Target, ferrous iron transport protein A: MNRLTNVKAGKRAVLVSIDGGRCAEMRLAEMGFLPGVEIQVINNSGIGPLTVNIKGTKMALGHGLARKILVKEEQQCLK

Starting antibody Fv, numbered sequentially along each chain: VH: QVQLKESGPGILQPSQTLSLTCSFSGFSLSEDVFGVSWIRQPSGKGLEWLAHIYAEDDKYYNPSLKSRLKISKDTSNNQVFLKITSVDTADTATYYCVQRSLGYWGQGTSVTVSS VL: DIVLTQSPGSLAVSLGQRATISCRASESVVRLGFKYMHWYQQKPGQPPKLLIYRASYSQSGIPDRFSGSGSRTDFTLTINPVEADDVATYYCQQDKNYPYTFGAGTKLEIK

Modelled complex:
């Protein structure tokens, strides 16, 4: 498992947990960051905001919130 | 690579204050929100959570010991501290510092409160 | 406080068989769909090792024969097949509410 902020652009990950307190959990849940949701990382410079896609919606996610998201990176899919 | 290491006095007398230090590497409280917990385990017994501190300095304590516990941090030196006042023999245990969200535990430090 | 009751307290399982360990919480450990239940393995003289995070997600480096399931108050750790290296004490732990609490442990042995 890894922090969302450490997932390289072009990778997909599944949301496992939000760790940063109940306020962070509620705020991110309202934005659609829920258990089992797939997150596609579109842009990640490593030090600034991330651009992600969740359920077809692109959004910018500040580093402070993104670092609270714990994910499991998806293995290469059998296609 | 995340590593945590506890240090403490080993042995102390009843009524003294137990001071514990967690030194860690592979993450920084200034850049990482996961925070650090203290957990203890008496020999041959179960695990008891004591306290947690977040990067933003939010602190949480086990209510059963809250009046005796103080958690703090030194972000620049990658250290977290725990003080337990007025110790007695029931405080004899192995003490762990833990980065819980990713499941990293220190090796533990043994503390004995001898009568 | 959320009390976690593990059963059984100990079990002996033959190599290659299935071991099932139960953890029951005194109240729901679910919030916003997140399951605040975790499983640890502890061998003598070692710190606990995280096996299963958020009820069903295996920690990195944990063999696929370890799996977790459950919801609300009833959770299960399954070891299938059991191997000799699995002799240990297993703990469930919740972090939904303060104080965070652990089950009393289940000791697994090979018979």
């Amino acid at each position: 498992m890894n922090r969302l902020t450490n997932v390289k652009a072009g990778k997909r990950a599944v949301l496992v947990s939000i760790d940063g307190g109940r306020c962070a959990e509620m705020r991110l849940a309202e934005m659609g960051f829920l258990p089992g949701v797939e997150i596609q990382v579109i842009n990640n410079s490593g030090i600034g905001p991330l651009t992600v896609n969740i359920k077809g919606t692109k959004m910018a996610l500040g580093h402070g919130l993104a670092r609270k998201i714990l994910v499991k990176e998806e293995q290469q899919c059998l296609k | 690579q995340v590593q945590l290491k506890e240090s403490g006095p080993g042995i102390l007398q009843p009524s003294q204050t137990l001071s514990l230090t967690c030194s860690f590497s592979g993450f920084s409280l200034s850049e990482d929100v996961f925070g650090v917990s203290w957990i203890r385990q008496p020999s041959g017994k179960g695990l008891e959570w004591l306290a947690h501190i977040y990067a933003e300095d939010d602190k949480y304590y086990n209510p059963s010991l809250k009046s005796r516990l103080k958690i703090s941090k030194d972000t620049s030196n990658n250290q977290v501290f725990l003080k337990i006042t007025s110790v007695d023999t029931a405080d004899t245990a192995t003490y762990y510092c833990v980065q819980r969200s990713l499941g990293y535990w220190g090796q533990g430090t043994s503390v004995t409160v001898s009568s | 406080d959320i009390v976690l009751t593990q059963s059984p307290g100990s079990l002996a399982v033959s190599l290659g068989q299935r071991a099932t360990i139960s953890c029951r919480a005194s109240e729901s450990v679910v919030r916003l769909g997140f399951k605040y239940m975790h499983w640890y393995q502890q061998k003598p003289g070692q710190p606990p090792k995280l096996l299963i995070y958020r009820a069903s997600y295996s920690q990195s480096g944990i063999p696929d024969r370890f799996s977790g399931s459950g919801s609300r108050t009833d959770f299960t750790l399954t070891i299938n097949p059991v191997e000799a290296d699995d002799v240990a004490t297993y703990y469930c732990q919740q972090d939904k509410n303060y104080p965070y609490t652990f089950g009393a442990g289940t000791k697994l042995e090979i018979k």

Every structure and effect on binding described here is predicted by computation, not measured.

## Round 1

Heavy-chain F34L with light-chain Y57W is predicted to improve binding, and both mutations are carried forward. The larger tryptophan keeps the tyrosine's contact with target Val16 and also reaches Val14 and Lys72, plausibly burying more surface. The leucine retains target Asp19 but gives up Arg3 and Leu70, while heavy-chain Glu56 gains a salt bridge to target Arg67.

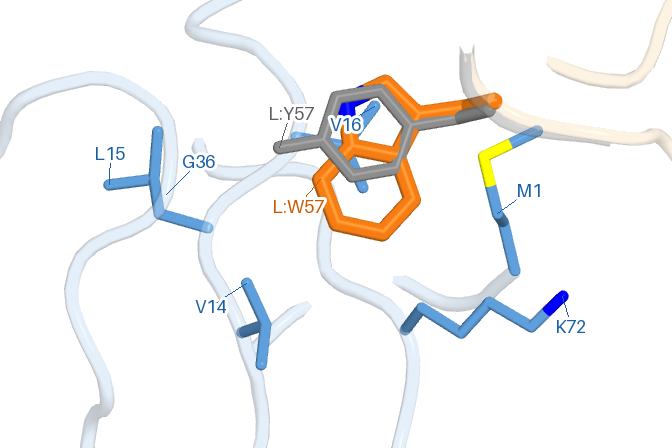
Light-chain Y57W, with the old side chain gray, the new one orange, and target residues including Val14, Val16 and Lys72 blue. Here and below, any dashes link polar atoms that lie close in one sampled model; only those that persist from model to model count as bonds in the text.

## Round 2

Heavy-chain Y54E and S101A with light-chain Y36K leave the ranking essentially unchanged and are not kept. The lysine replaces a hydrogen bond to target Glu25 with a salt bridge, perhaps an even trade. Neither heavy-chain position makes much contact before or after.

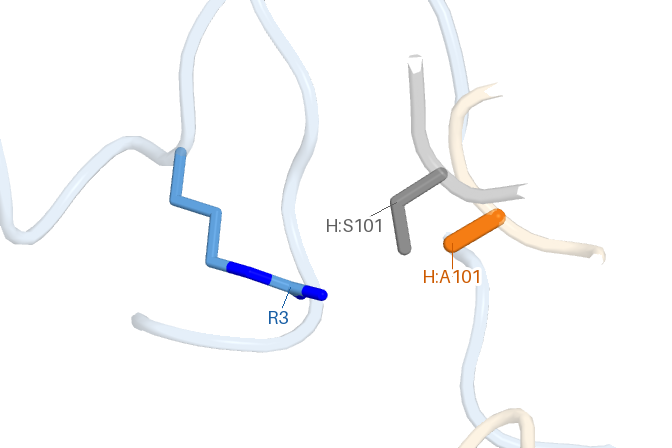
Heavy-chain S101A beside target Arg3.

## Round 3

Heavy-chain S101A with light-chain F34L and Y36K ranks far worse, and the complex cannot be modelled reliably. Light-chain Phe34 had covered a largely hydrophobic target patch of Leu15, Ser17, Ile18, Glu25, Leu34 and Pro35. Leucine may fill it poorly in this background, although this variant also lacks the previous round's heavy-chain Y54E.

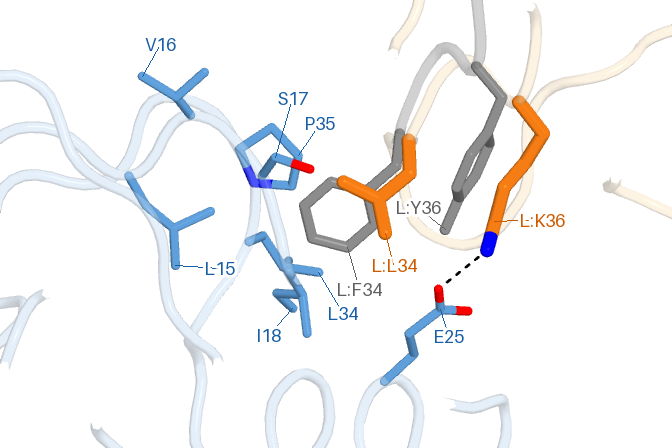
Light-chain F34L and Y36K near target Ile18, Glu25 and Pro35.

## Round 4

For light-chain Y36V and S58F, the predicted effect is strongly negative, with no dependable binding geometry. Valine cannot reproduce the tyrosine's hydrogen bond to target Glu25, and phenylalanine may crowd a site where serine only grazed target Met1 and Lys72.

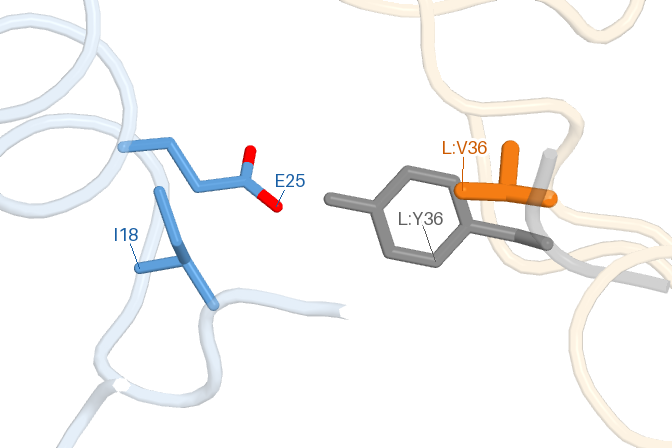
Light-chain Y36V with target Ile18 and Glu25.

## Round 5

Heavy-chain L34P with light-chain R31K and G33A is predicted to destabilize the complex greatly. The replaced residues lay against target Asp19, against Arg22 and Glu25, and near Pro35, respectively. Proline could distort its loop, but the new structure is too uncertain to show a cause.

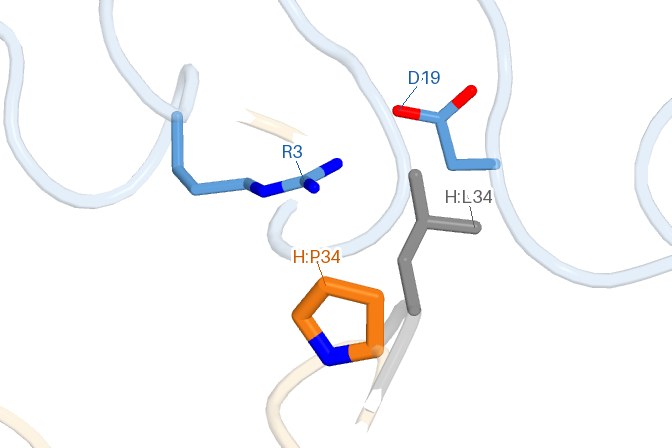
Heavy-chain L34P, overlaid on the earlier design's pose, with target Arg3 and Asp19.

## Round 6

Heavy-chain S101M with light-chain Y36P ranks far lower and has no reliable placement on the target. Proline removes the hydroxyl that bonded to target Glu25. Methionine may also be too long for a position where serine merely brushed target Arg3.

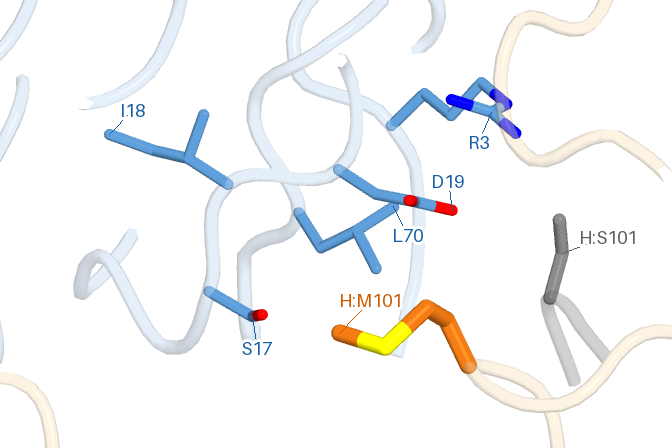
Heavy-chain S101M near target Arg3, Asp19 and Leu70.

## Round 7

Heavy-chain A55V and S101A are predicted to improve binding greatly, and both join the best design so far. Alanine settles against target Asp19, valine just reaches Arg67, and heavy-chain Asp32 and Val33 gain backbone hydrogen bonds to target Arg3. The loops may seat better, although some contacts disappear, including that of light-chain Leu32 with target Met26. Neither mutation can be credited alone.

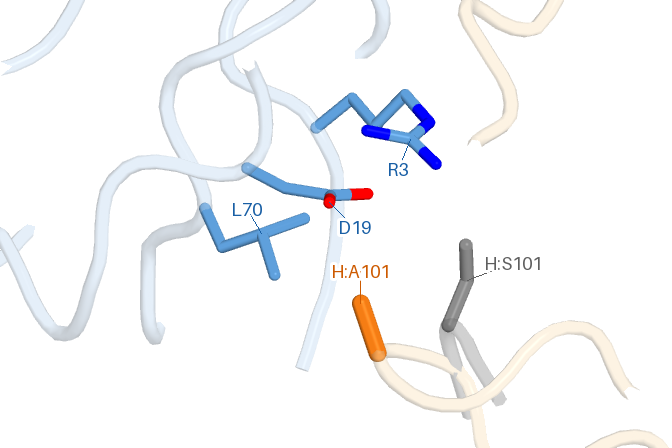
Heavy-chain S101A with target Arg3, Asp19 and Leu70.

## Round 8

Combining heavy-chain Y54H with light-chain F34G has a strongly negative predicted effect and leaves the binding mode unresolved. Glycine offers no side chain to the target's hydrophobic patch, and histidine may not preserve the tyrosine's contacts with target Gly20 and Gly21.

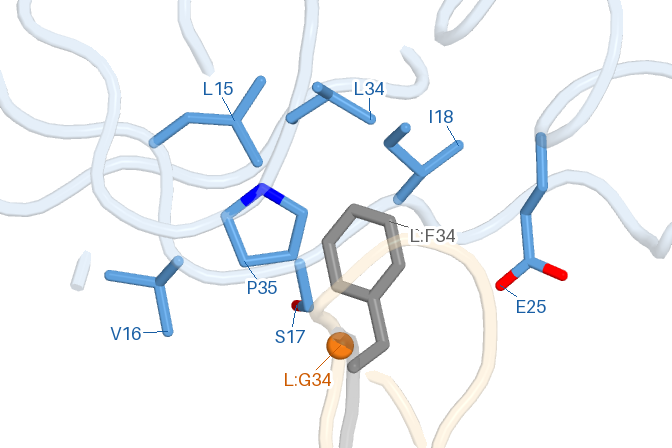
Light-chain F34G near target Leu15, Ile18, Leu34 and Pro35.

## Round 9

Heavy-chain Y54L with light-chain F34L ranks far worse. On the target's hydrophobic patch, the new light-chain leucine holds only Pro35. The heavy chain loses its contact with target Gly20, its hydrogen bond to the Gly21 backbone and a salt bridge to Arg67, so both chains may contribute to the decline.

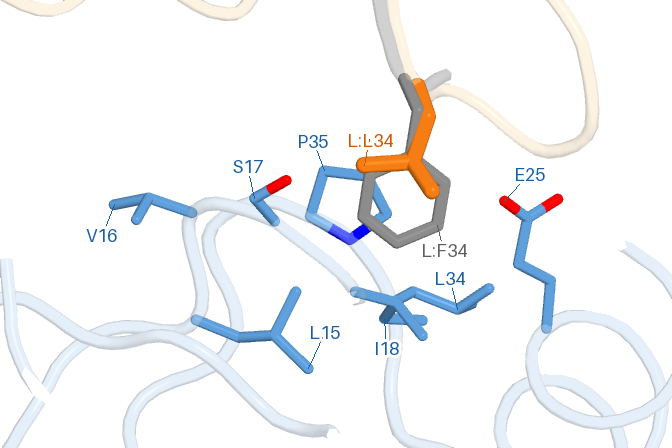
Light-chain F34L with target Leu15, Ile18 and Pro35.

## Round 10

Heavy-chain A101G and light-chain G33I are predicted to impair binding severely, and no trustworthy arrangement emerges. Glycine removes the methyl group at the contact with target Asp19, while isoleucine adds branched bulk near target Pro35 that the loop may not accommodate.

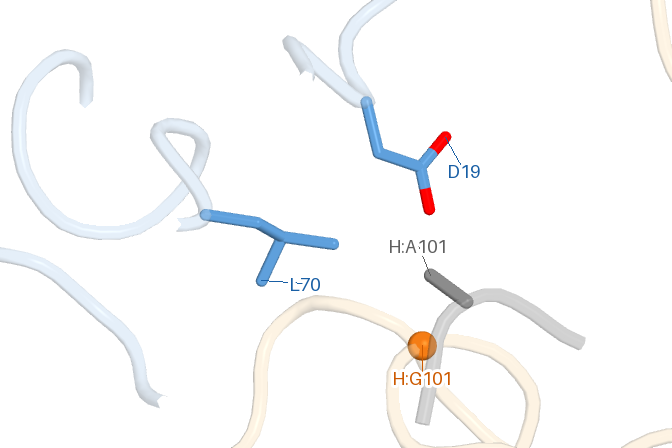
Heavy-chain A101G beside target Asp19 and Leu70.

## Round 11

With heavy-chain L34F, a reversion, and light-chain R31N, the design ranks far lower and its orientation is uncertain. Short, neutral asparagine cannot replace the arginine's salt bridge to target Glu25. Phenylalanine may also no longer fit where leucine now meets target Arg3.

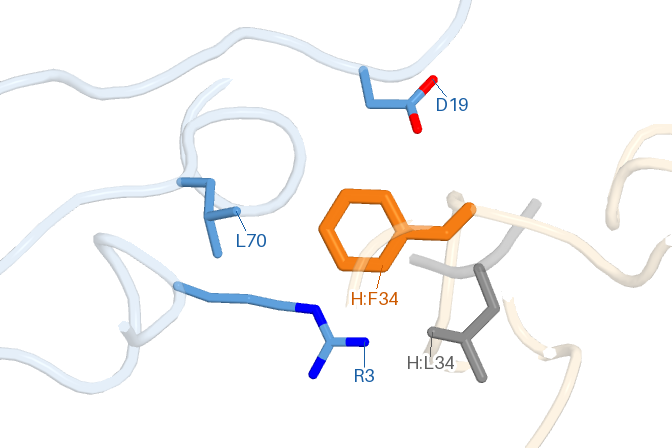
Heavy-chain L34F near target Arg3, Asp19 and Leu70.

## Round 12

The predicted effect of heavy-chain S30E with light-chain R31N is negative. Glutamate keeps the serine's backbone hydrogen bond to target Arg67, whereas asparagine loses the salt bridge to target Glu25 and most contact with Arg22. Light-chain Asn97 also releases Arg22, making the light-chain mutation the likelier cause.

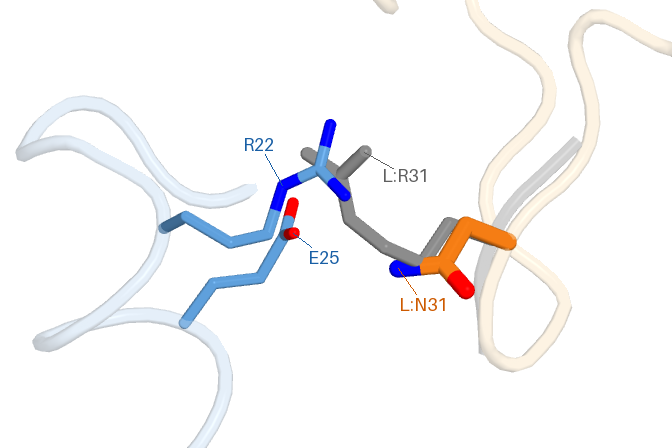
Light-chain R31N with target Arg22 and Glu25.

## Round 13

Heavy-chain E56Q with light-chain F34V is predicted to destabilize the complex sharply, leaving no reliable model of the contacts. Glutamine lacks the charge that paired with target Arg67 and Lys68, and valine is probably too short to span the hydrophobic patch.

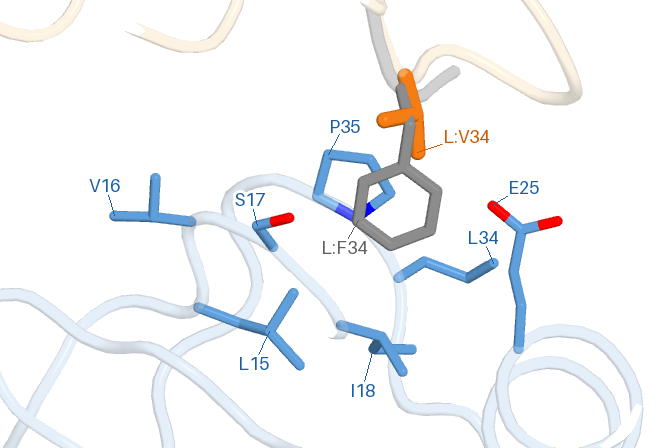
Light-chain F34V, overlaid on the earlier design's pose, with target Ile18, Leu34 and Pro35.

## Round 14

Heavy-chain S30R and L34T together rank worse. Threonine trades the leucine's contact with target Arg3 for hydrogen bonds to Asp19 and contacts with Arg67 and Lys68. However, heavy-chain Val33 loses its backbone bond to Arg3, and heavy-chain Glu56 its salt bridge to Arg67. The new arginine keeps the backbone bond to Arg67, but its charge may be unwelcome there.

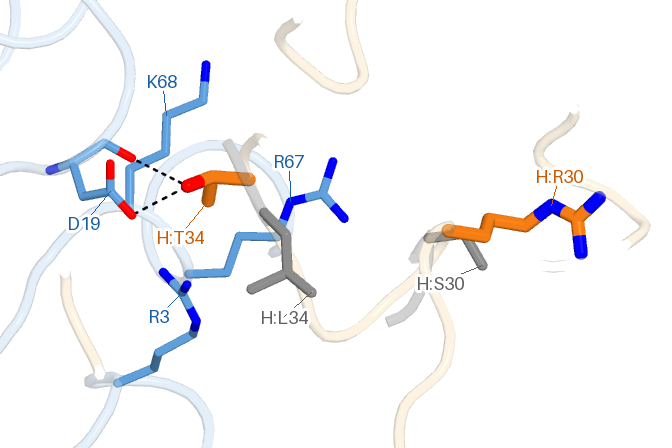
Heavy-chain L34T and S30R with target Arg3, Asp19, Arg67 and Lys68.

## Round 15

Heavy-chain Y54E with light-chain Y36K and R54S is predicted to stabilize the complex, and all three mutations are carried forward. Lysine turns the hydrogen bond to target Glu25 into a salt bridge, and light-chain Leu32 regains target Met26. These gains may outweigh the losses: glutamate keeps target Gly20 but not Gly21, serine only skims Val16 and Ser17, and a salt bridge to Arg67 and a hydrogen bond to Arg22 disappear.

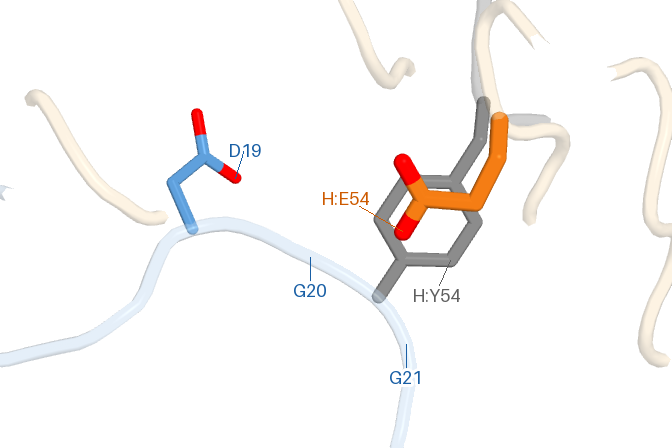
Heavy-chain Y54E beside target Asp19, Gly20 and Gly21.

## Round 16

Heavy-chain R100G with light-chain V29L and F34L ranks about level with the best design so far and is not adopted. The first two positions make no persistent target contact in either form. The leucine replacing phenylalanine loses target Leu15 and Leu34 but keeps Ser17, Ile18, Glu25 and Pro35. New heavy-chain contacts with target Arg3, Asn6 and Lys68 may compensate.

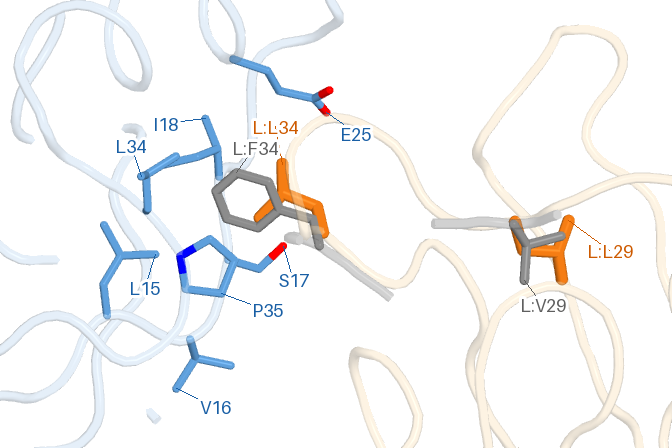
Light-chain F34L and V29L with target Ser17, Ile18, Glu25 and Pro35.

## Round 17

Heavy-chain L102Q and light-chain L32G are predicted to impair binding. Glutamine still meets target Leu70 and adds a hydrogen bond to Arg3, but glycine abandons target Met26. That lost hydrophobic contact is a plausible cause, as is placing a polar group against Leu70.

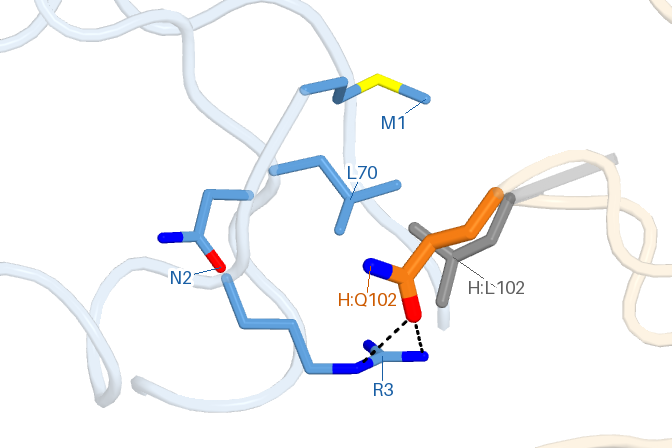
Heavy-chain L102Q near target Arg3 and Leu70.

## Round 18

Light-chain F34D with the reversion S54R in the same chain ranks far lower. Aspartate retains only target Pro35 from the hydrophobic patch and brings negative charge close to Glu25. Lost packing and repulsion probably outweigh the arginine's renewed contact with target Ser17 and a restored heavy-chain salt bridge to target Arg67.

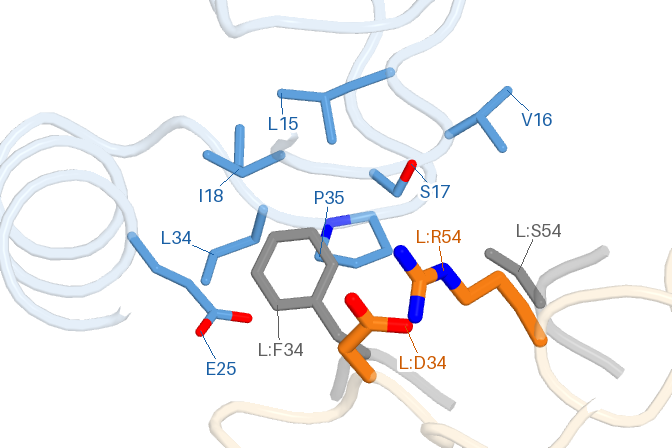
Light-chain F34D and S54R with target Ser17, Glu25 and Pro35.

## Final design

The overall best design comes from round 15 and ranks far higher than the start, with a confidently predicted interface. It carries heavy-chain F34L, Y54E, A55V and S101A, and light-chain Y36K, R54S and Y57W.

Final sequence: VH: QVQLKESGPGILQPSQTLSLTCSFSGFSLSEDVLGVSWIRQPSGKGLEWLAHIEVEDDKYYNPSLKSRLKISKDTSNNQVFLKITSVDTADTATYYCVQRALGYWGQGTSVTVSS VL: DIVLTQSPGSLAVSLGQRATISCRASESVVRLGFKKMHWYQQKPGQPPKLLIYSASWSQSGIPDRFSGSGSRTDFTLTINPVEADDVATYYCQQDKNYPYTFGAGTKLEIK

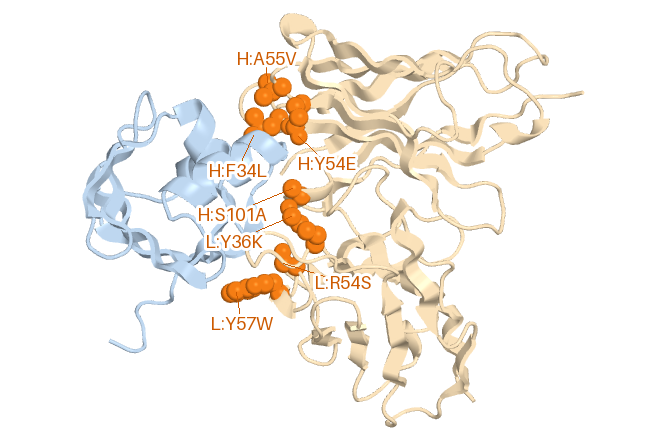
The final complex, with the target pale blue, the binder pale orange, and side chains that differ from the start as orange spheres.

## What the target favors

On the light chain, the predictions favor large hydrophobic side chains: Phe34 on the patch around target Ile18 and Pro35, Leu32 on target Met26, and Tyr53 and Trp57 on target Val16. They also favor positive partners for target Glu25, supplied by light-chain Arg31 and Lys36, with a hydrogen-bonding tyrosine also serviceable at 36.

On the heavy chain, they favor a small Ala101 against target Asp19, Leu102 against target Leu70, and Leu34 against target Arg3, which also bonds to the backbone at heavy-chain positions 32 and 33. Acidic heavy-chain Glu31 and Glu56 complement target Arg67 and Lys68.

Because mutations were always combined, the cautions are inferences. The predictions disfavor small or acidic residues at light-chain 34, where even leucine is tolerated in only one combination. They also weigh against removing a partner of target Glu25, or placing proline or glycine at loop positions whose side chains contact the target.